# Varying a minibinder against HsaB, one side chain at a time

An arginine on a loop of HsaB, the reductase subunit of a flavin-dependent monooxygenase from Actinomycetota, is the landmark of this binding site. It lies against the third helix of an 81-residue minibinder, whose first helix and C-terminal tail also reach the target.

Target sequence: MEPALDEVPAIDAAAFKAVLGRFCSGVTVITALDDGHPVGFACQSFAALSLDPPLVSFFPARTSTTWPRIRRVGRCCVNILADHQDELCRRLGGRGPDKFAGVDWTPSANGAPRLGGALASIDCELHDEVDGGDHTVVIARVTGLTEHSDASPLVFYRAAFERLAQR

Starting binder: GDIEEARELARWVQRLAKKKGVSKDKEYLELINKAFALLDEVDERAKKGEITYEEFFSYLDRVADILDKILMKYDLGLFFQ

The two are predicted to dock like this:
């Protein structure tokens, strides 16, 4: 007999999302080159983790079809998006083999796609993964850092893309 | 491989649906059965060598879309899009 649901306190999913959505973030697209094919996924759950050793973290969904491919490659690029890249983010956050068609990118030093127009890019090697329930906690070692522009960031807040106030 | 990983993901969704008490819901059953049917189909085509790279990952994307739909519809996981 399975344990009753009241033995594990239920957190209301809508409340969870509403409360956590108050914590705004930037937006990234994490890319890799899988046997010559560009792959990537949108990720707002990105954070700096450590300076020494230089580490970052991010949390792919367990249902991601892209993350297993990036895992096998072992190298990726974190592209920090500018405020004009919301449509690119929506496209690359979706699924489909043609989602990179027409996307402006060049290879970074590790071969991963560096997206044109991004604010900055971070070249990474995969370091570790930890089970996080419906997501995976990824820890990646930074192997390169590049600043590309002083444009304003794309922001994610309360389940919507937002922008910083202009001056 | 990739197919075996996708089957285990589908089984994980089945376990969540059972725990939530929705495993006999008609729409759930239609979705989960379709996911397994696609996995069986891609598995068969891959064993015959009758599938392209693009077709193979299209199957896995379609399975993942179904599983996401189940997880979202029945509040079984966290998704930010």

All structures and binding effects described here are computed predictions, not laboratory measurements. Each trial makes one mutation in the current lead, the best design up to that point, and is compared with it.

## Trial 1: K18E

Problem: What happens when the binder's Lys18, in helix 1, becomes a glutamate?

Solution: Predicted binding is about the same, and the starting design remains the current lead. Neither side chain keeps a contact with HsaB, which probably explains why reversing the charge matters so little. Two binder contacts lapse elsewhere without evident cost: Tyr53 with target Asp34, and Asp75 with target Ala13.

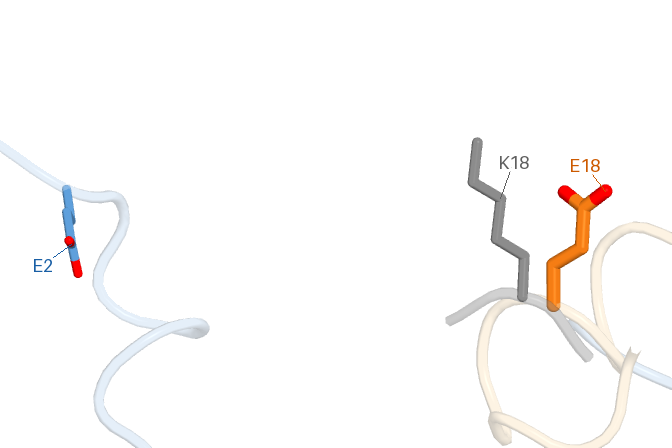
K18E, with the old side chain in gray, the new one in orange and the target's Glu2 in blue. Here and below, any dashes link polar atoms that lie close in one sampled model; a bond that most other predictions lack is treated as absent in the text.

## Trial 2: Y53F

Problem: What if Tyr53, in binder helix 3, loses its hydroxyl to become phenylalanine?

Solution: The variant is predicted to bind worse and is set aside. Tyrosine hydrogen-bonds to the target's Asp34 and Arg69 while resting against His37. With phenylalanine, the binder cannot be placed reliably, suggesting that the ring alone is not enough.

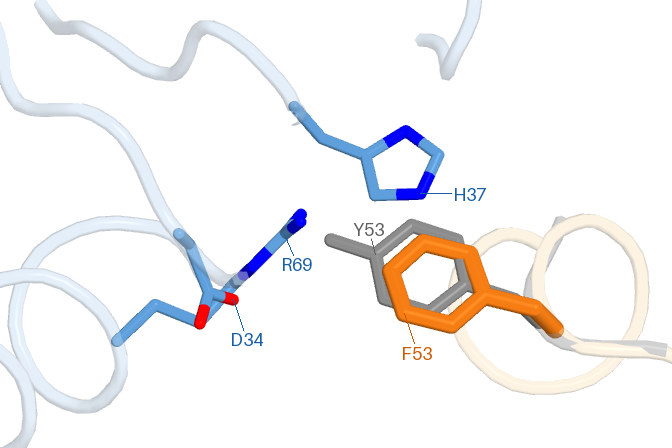
Y53F laid onto the earlier pose, with target Asp34, His37 and Arg69.

## Trial 3: L71F

Problem: How does phenylalanine fare in place of Leu71, in binder helix 3?

Solution: It is predicted to bind worse, so leucine stays. Leu71 only grazes the target's Thr63, and the variant has no dependable docked structure. The larger ring might disturb local packing, but the contacts do not settle the cause.

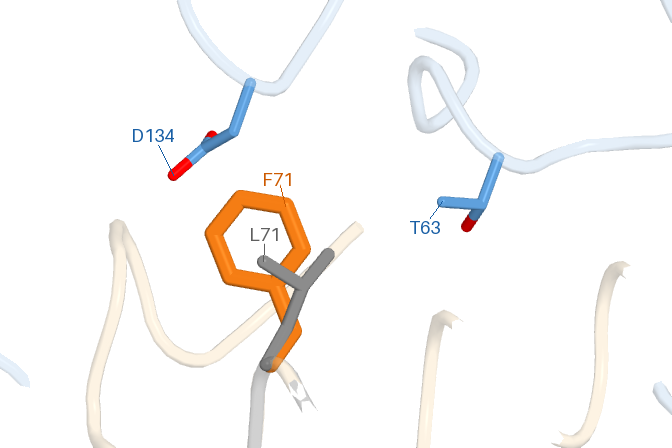
L71F laid onto the earlier pose, with target Thr63 and Asp134.

## Trial 4: D68A

Problem: What follows from trimming Asp68, in binder helix 3, to alanine?

Solution: This design is predicted to bind worse and is dropped. The aspartate forms a salt bridge with target Arg95, the landmark arginine, and both touches and hydrogen-bonds to Thr63. A methyl group can make neither polar interaction, a likely reason the modelled complex becomes uncertain.

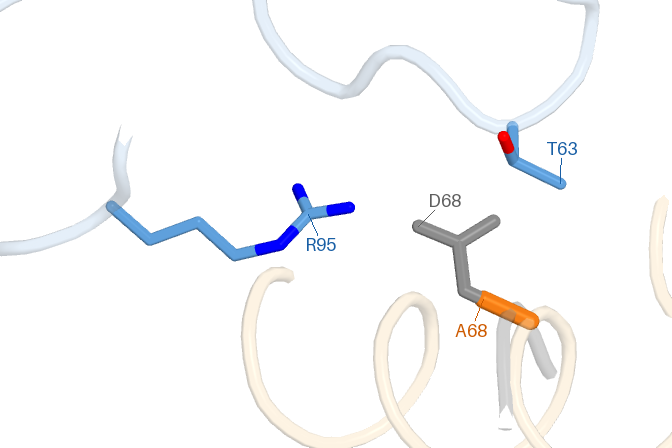
D68A beside target Thr63 and Arg95.

## Trial 5: Y53L

Problem: How does leucine compare with the binder's Tyr53?

Solution: With leucine the binder is predicted to bind worse, leaving the current lead unchanged. No clear placement emerges. Like phenylalanine, leucine cannot reproduce the hydrogen bonds to target Asp34 and Arg69, so a purely hydrophobic side chain seems ill suited to this patch.

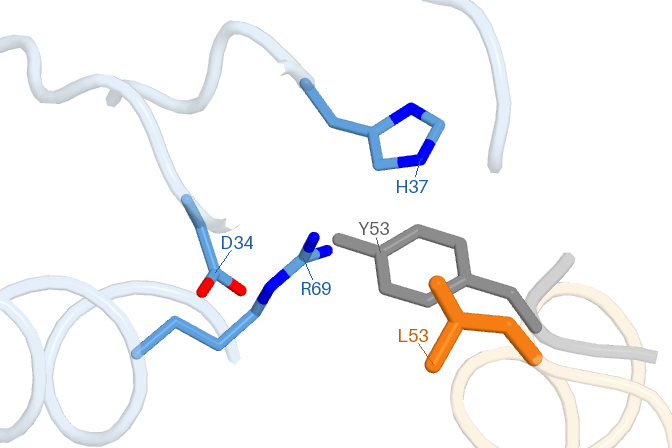
Y53L with target Asp34, His37 and Arg69.

## Trial 6: D2Q

Problem: What if Asp2, at the start of binder helix 1, becomes a neutral glutamine?

Solution: Predicted binding is essentially unchanged, and the mutation is not kept. A salt bridge with target Arg72 gives way to glancing contact with Arg69 and Arg72. The bridge apparently adds little overall, as is common for ion pairs that compete with water.

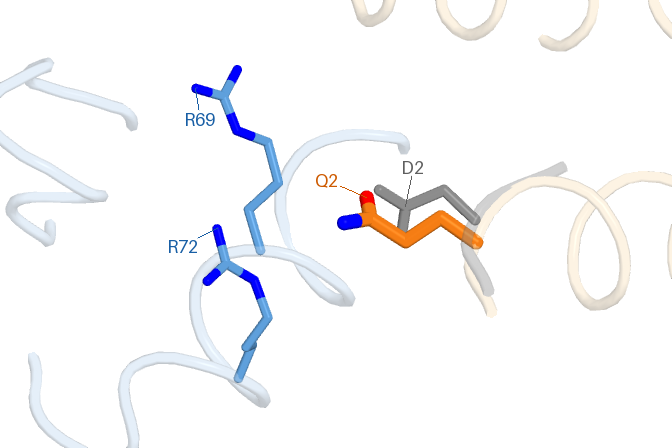
D2Q near target Arg69 and Arg72.

## Trial 7: Y53R

Problem: What does arginine do in place of the binder's Tyr53?

Solution: The variant is predicted to bind better and becomes the current lead. Arginine still lies against target His37, but trades tyrosine's hydrogen bonds for salt bridges with Asp34 and Asp35. These seem to outweigh the nearby positive charge of target Arg69. Together, the variants here suggest a need for a polar tip that complements the acids.

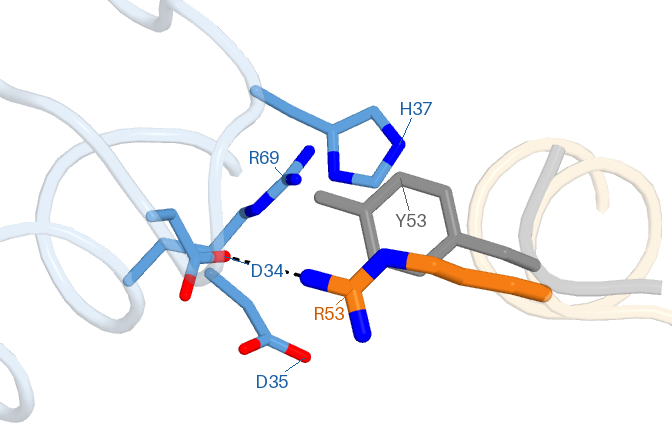
Y53R among target Asp34, Asp35, His37 and Arg69.

## Trial 8: D65Q

Problem: How does the binder respond when Asp65, in helix 3, becomes glutamine?

Solution: It is predicted to bind far worse, so aspartate is retained. Asp65 makes a salt bridge with target Arg95, and the variant lacks a trustworthy position on HsaB. Glutamine can hydrogen-bond but is neutral, which points to charge as the missing ingredient.

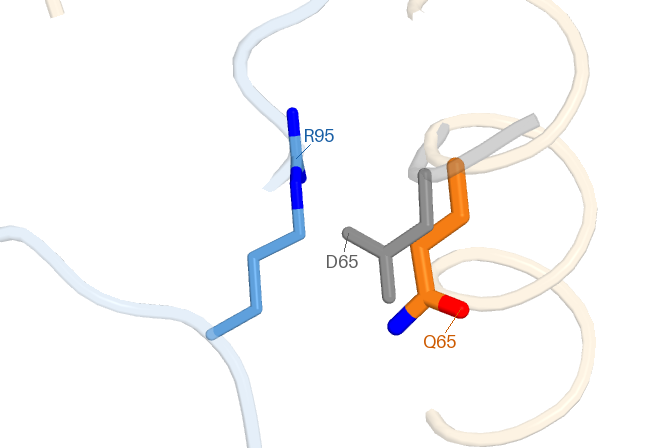
D65Q with target Arg95.

## Trial 9: D2Y

Problem: What comes of replacing the binder's Asp2 with tyrosine?

Solution: This design is predicted to bind far better, and the current lead now carries D2Y/Y53R. Instead of an ion pair with target Arg72, tyrosine lies against Pro68, Arg69 and Arg72 on a target helix. Proline rings and arginine side chains offer good surfaces for an aromatic ring. Since glutamine made no difference, the gain probably reflects added packing more than lost charge.

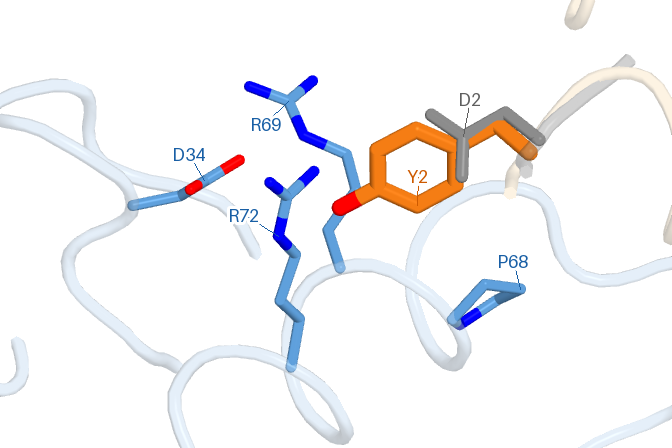
D2Y with target Asp34, Pro68, Arg69 and Arg72.

## Trial 10: F80S

Problem: What if Phe80, in the binder's tail, shrinks to serine?

Solution: The two designs are predicted to bind about equally, and Phe80 stays. Its ring touches target Gln44 and Phe156, whereas serine finds no lasting partner. That packing therefore looks dispensable.

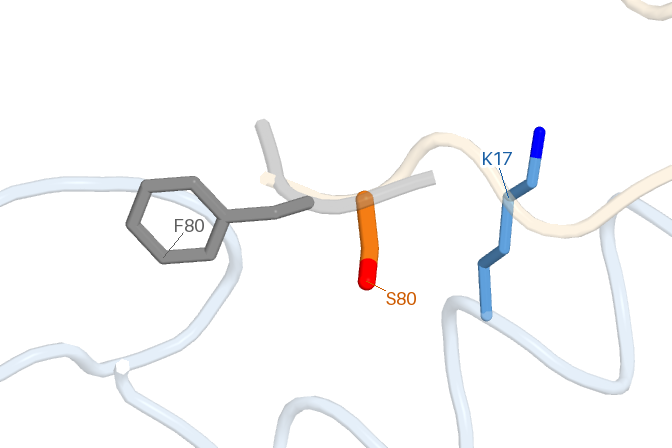
F80S with target Lys17, the old binder laid onto the new pose.

## Trial 11: F79V

Problem: What if the neighbouring tail residue, Phe79, shrinks to valine?

Solution: The binder is predicted to bind better, so F79V joins the current lead. Phenylalanine has no consistent target contact, and valine merely brushes target Ala61. Further along, however, binder Phe80 gains a backbone hydrogen bond to target His135, while binder Gln81 meets target Phe41 and pairs backbone to backbone with Gln44. Binder Asp68 loses its packing against Thr63. The benefit may be indirect, with the smaller, branched residue letting the tail settle.

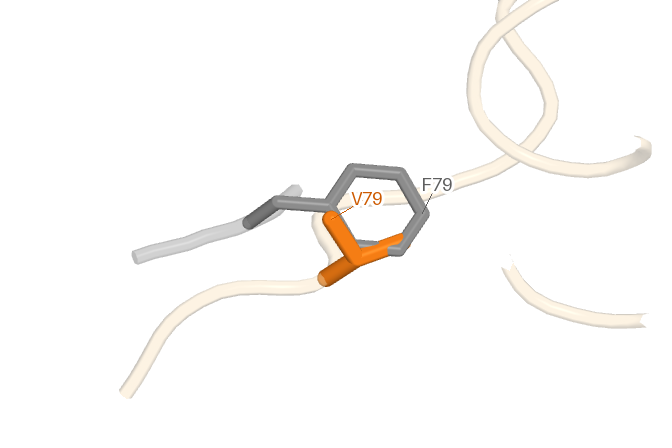
F79V, with no target residue close enough to be drawn.

## Trial 12: L78I

Problem: How does isoleucine compare with its isomer at Leu78 in the binder's tail?

Solution: The isoleucine variant is predicted to bind worse and is not adopted. It keeps leucine's contacts with target Phe16 and Lys17 and the backbone hydrogen bond to Asp134, and even adds contact with His135. Yet the tail loses backbone hydrogen bonds to target His135, Gln44 and Ser45. Branching nearer the main chain may pull the tail out of alignment.

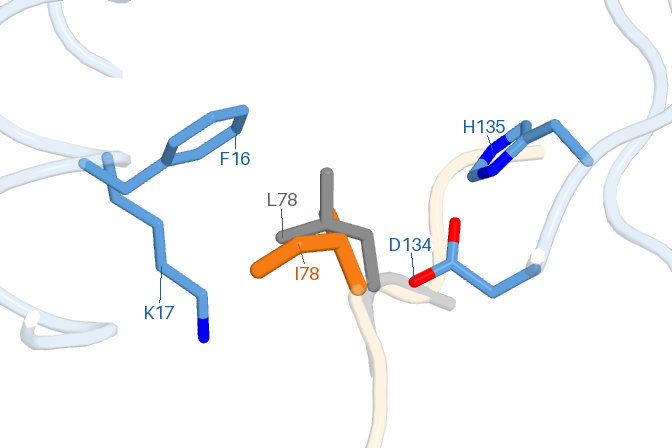
L78I with target Phe16, Lys17, Asp134 and His135.

## Trial 13: L9V

Problem: What is the effect of shortening Leu9, in binder helix 1, to valine?

Solution: Predicted binding holds level, and the current lead stands. Both residues sit against target Arg62 and Thr63, so either size appears adequate. Elsewhere, binder Glu5 gains a salt bridge with target Arg71, perhaps offsetting Gln81's lost backbone bonds to target Gln44 and Ser45.

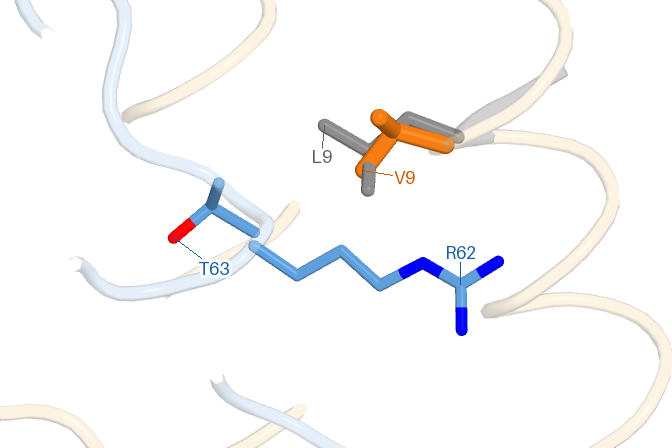
L9V beside target Arg62 and Thr63.

## Trial 14: D61E

Problem: What happens when Asp61, in binder helix 3, lengthens to glutamate?

Solution: The result is predicted to bind far worse and is discarded. Aspartate hydrogen-bonds to target Thr65 and leans on Arg95. Glutamate touches both but bonds to the backbone of Gly96 instead. Binder Ala64 also loses contact with Arg95, and the tail gives up its bond to target His135 and its packing against Phe41. With charge unchanged, the extra length probably upsets a close fit.

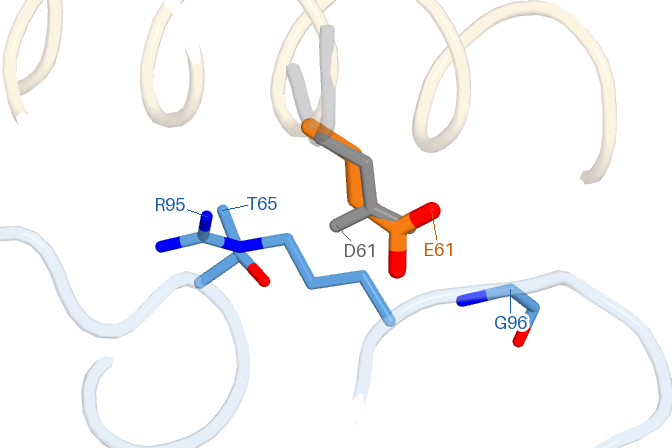
D61E with target Thr65, Arg95 and Gly96.

## Trial 15: Q81T

Problem: How does threonine fare in place of the binder's C-terminal Gln81?

Solution: It is predicted to bind worse, so glutamine remains. Gln81 nestles against target Phe41, Pro60 and Ala61, bonding through its backbone to Gln44 and Ser45 and through its side chain to the backbone of Ala61. Threonine only skims target Phe156, and the tail's bond to His135 disappears too. It likely lacks the reach to anchor the chain end.

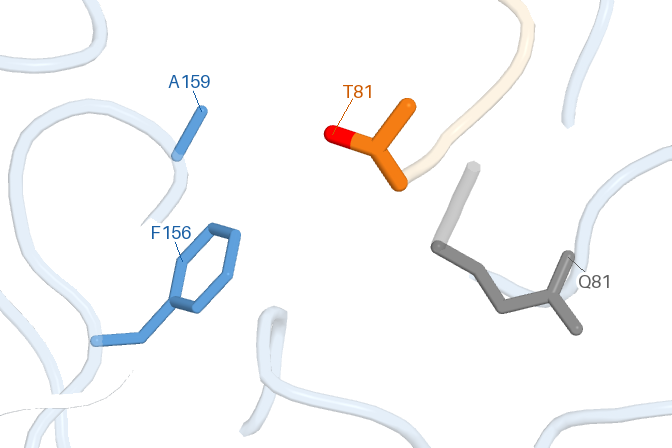
Q81T with target Phe156 and Ala159, the old binder laid onto the new pose.

## The resulting design

The best design of the series carries D2Y/Y53R/F79V. It is predicted to bind far better than the start, and its interface is modelled with confidence.

Final binder: GYIEEARELARWVQRLAKKKGVSKDKEYLELINKAFALLDEVDERAKKGEITREEFFSYLDRVADILDKILMKYDLGLVFQ

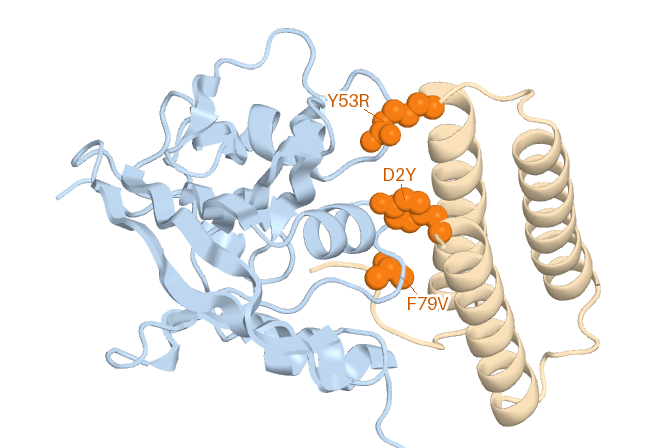
The whole final complex, with HsaB pale blue, the binder pale orange and the side chains that differ from the start as orange spheres.

## What HsaB wants from a binder

The predictions favor aspartates at binder positions 61, 65 and 68, gathered around target Arg95, Thr63 and Thr65. They argue against neutral residues at 65 or 68 and against a longer acid at 61.

Beyond that cluster, they favor an aromatic ring at binder position 2, against target Pro68, Arg69 and Arg72, and arginine at binder position 53, facing target Asp34 and Asp35. Purely hydrophobic residues at 53 and phenylalanine at 71 are best avoided.

In the binder's tail, the preferred combination is leucine at 78, valine at 79 and glutamine at 81, which appears to line the backbone up for hydrogen bonding. Isoleucine at 78 and threonine at 81 weaken predicted binding, while positions 9, 18 and 80 tolerate the substitutions tried.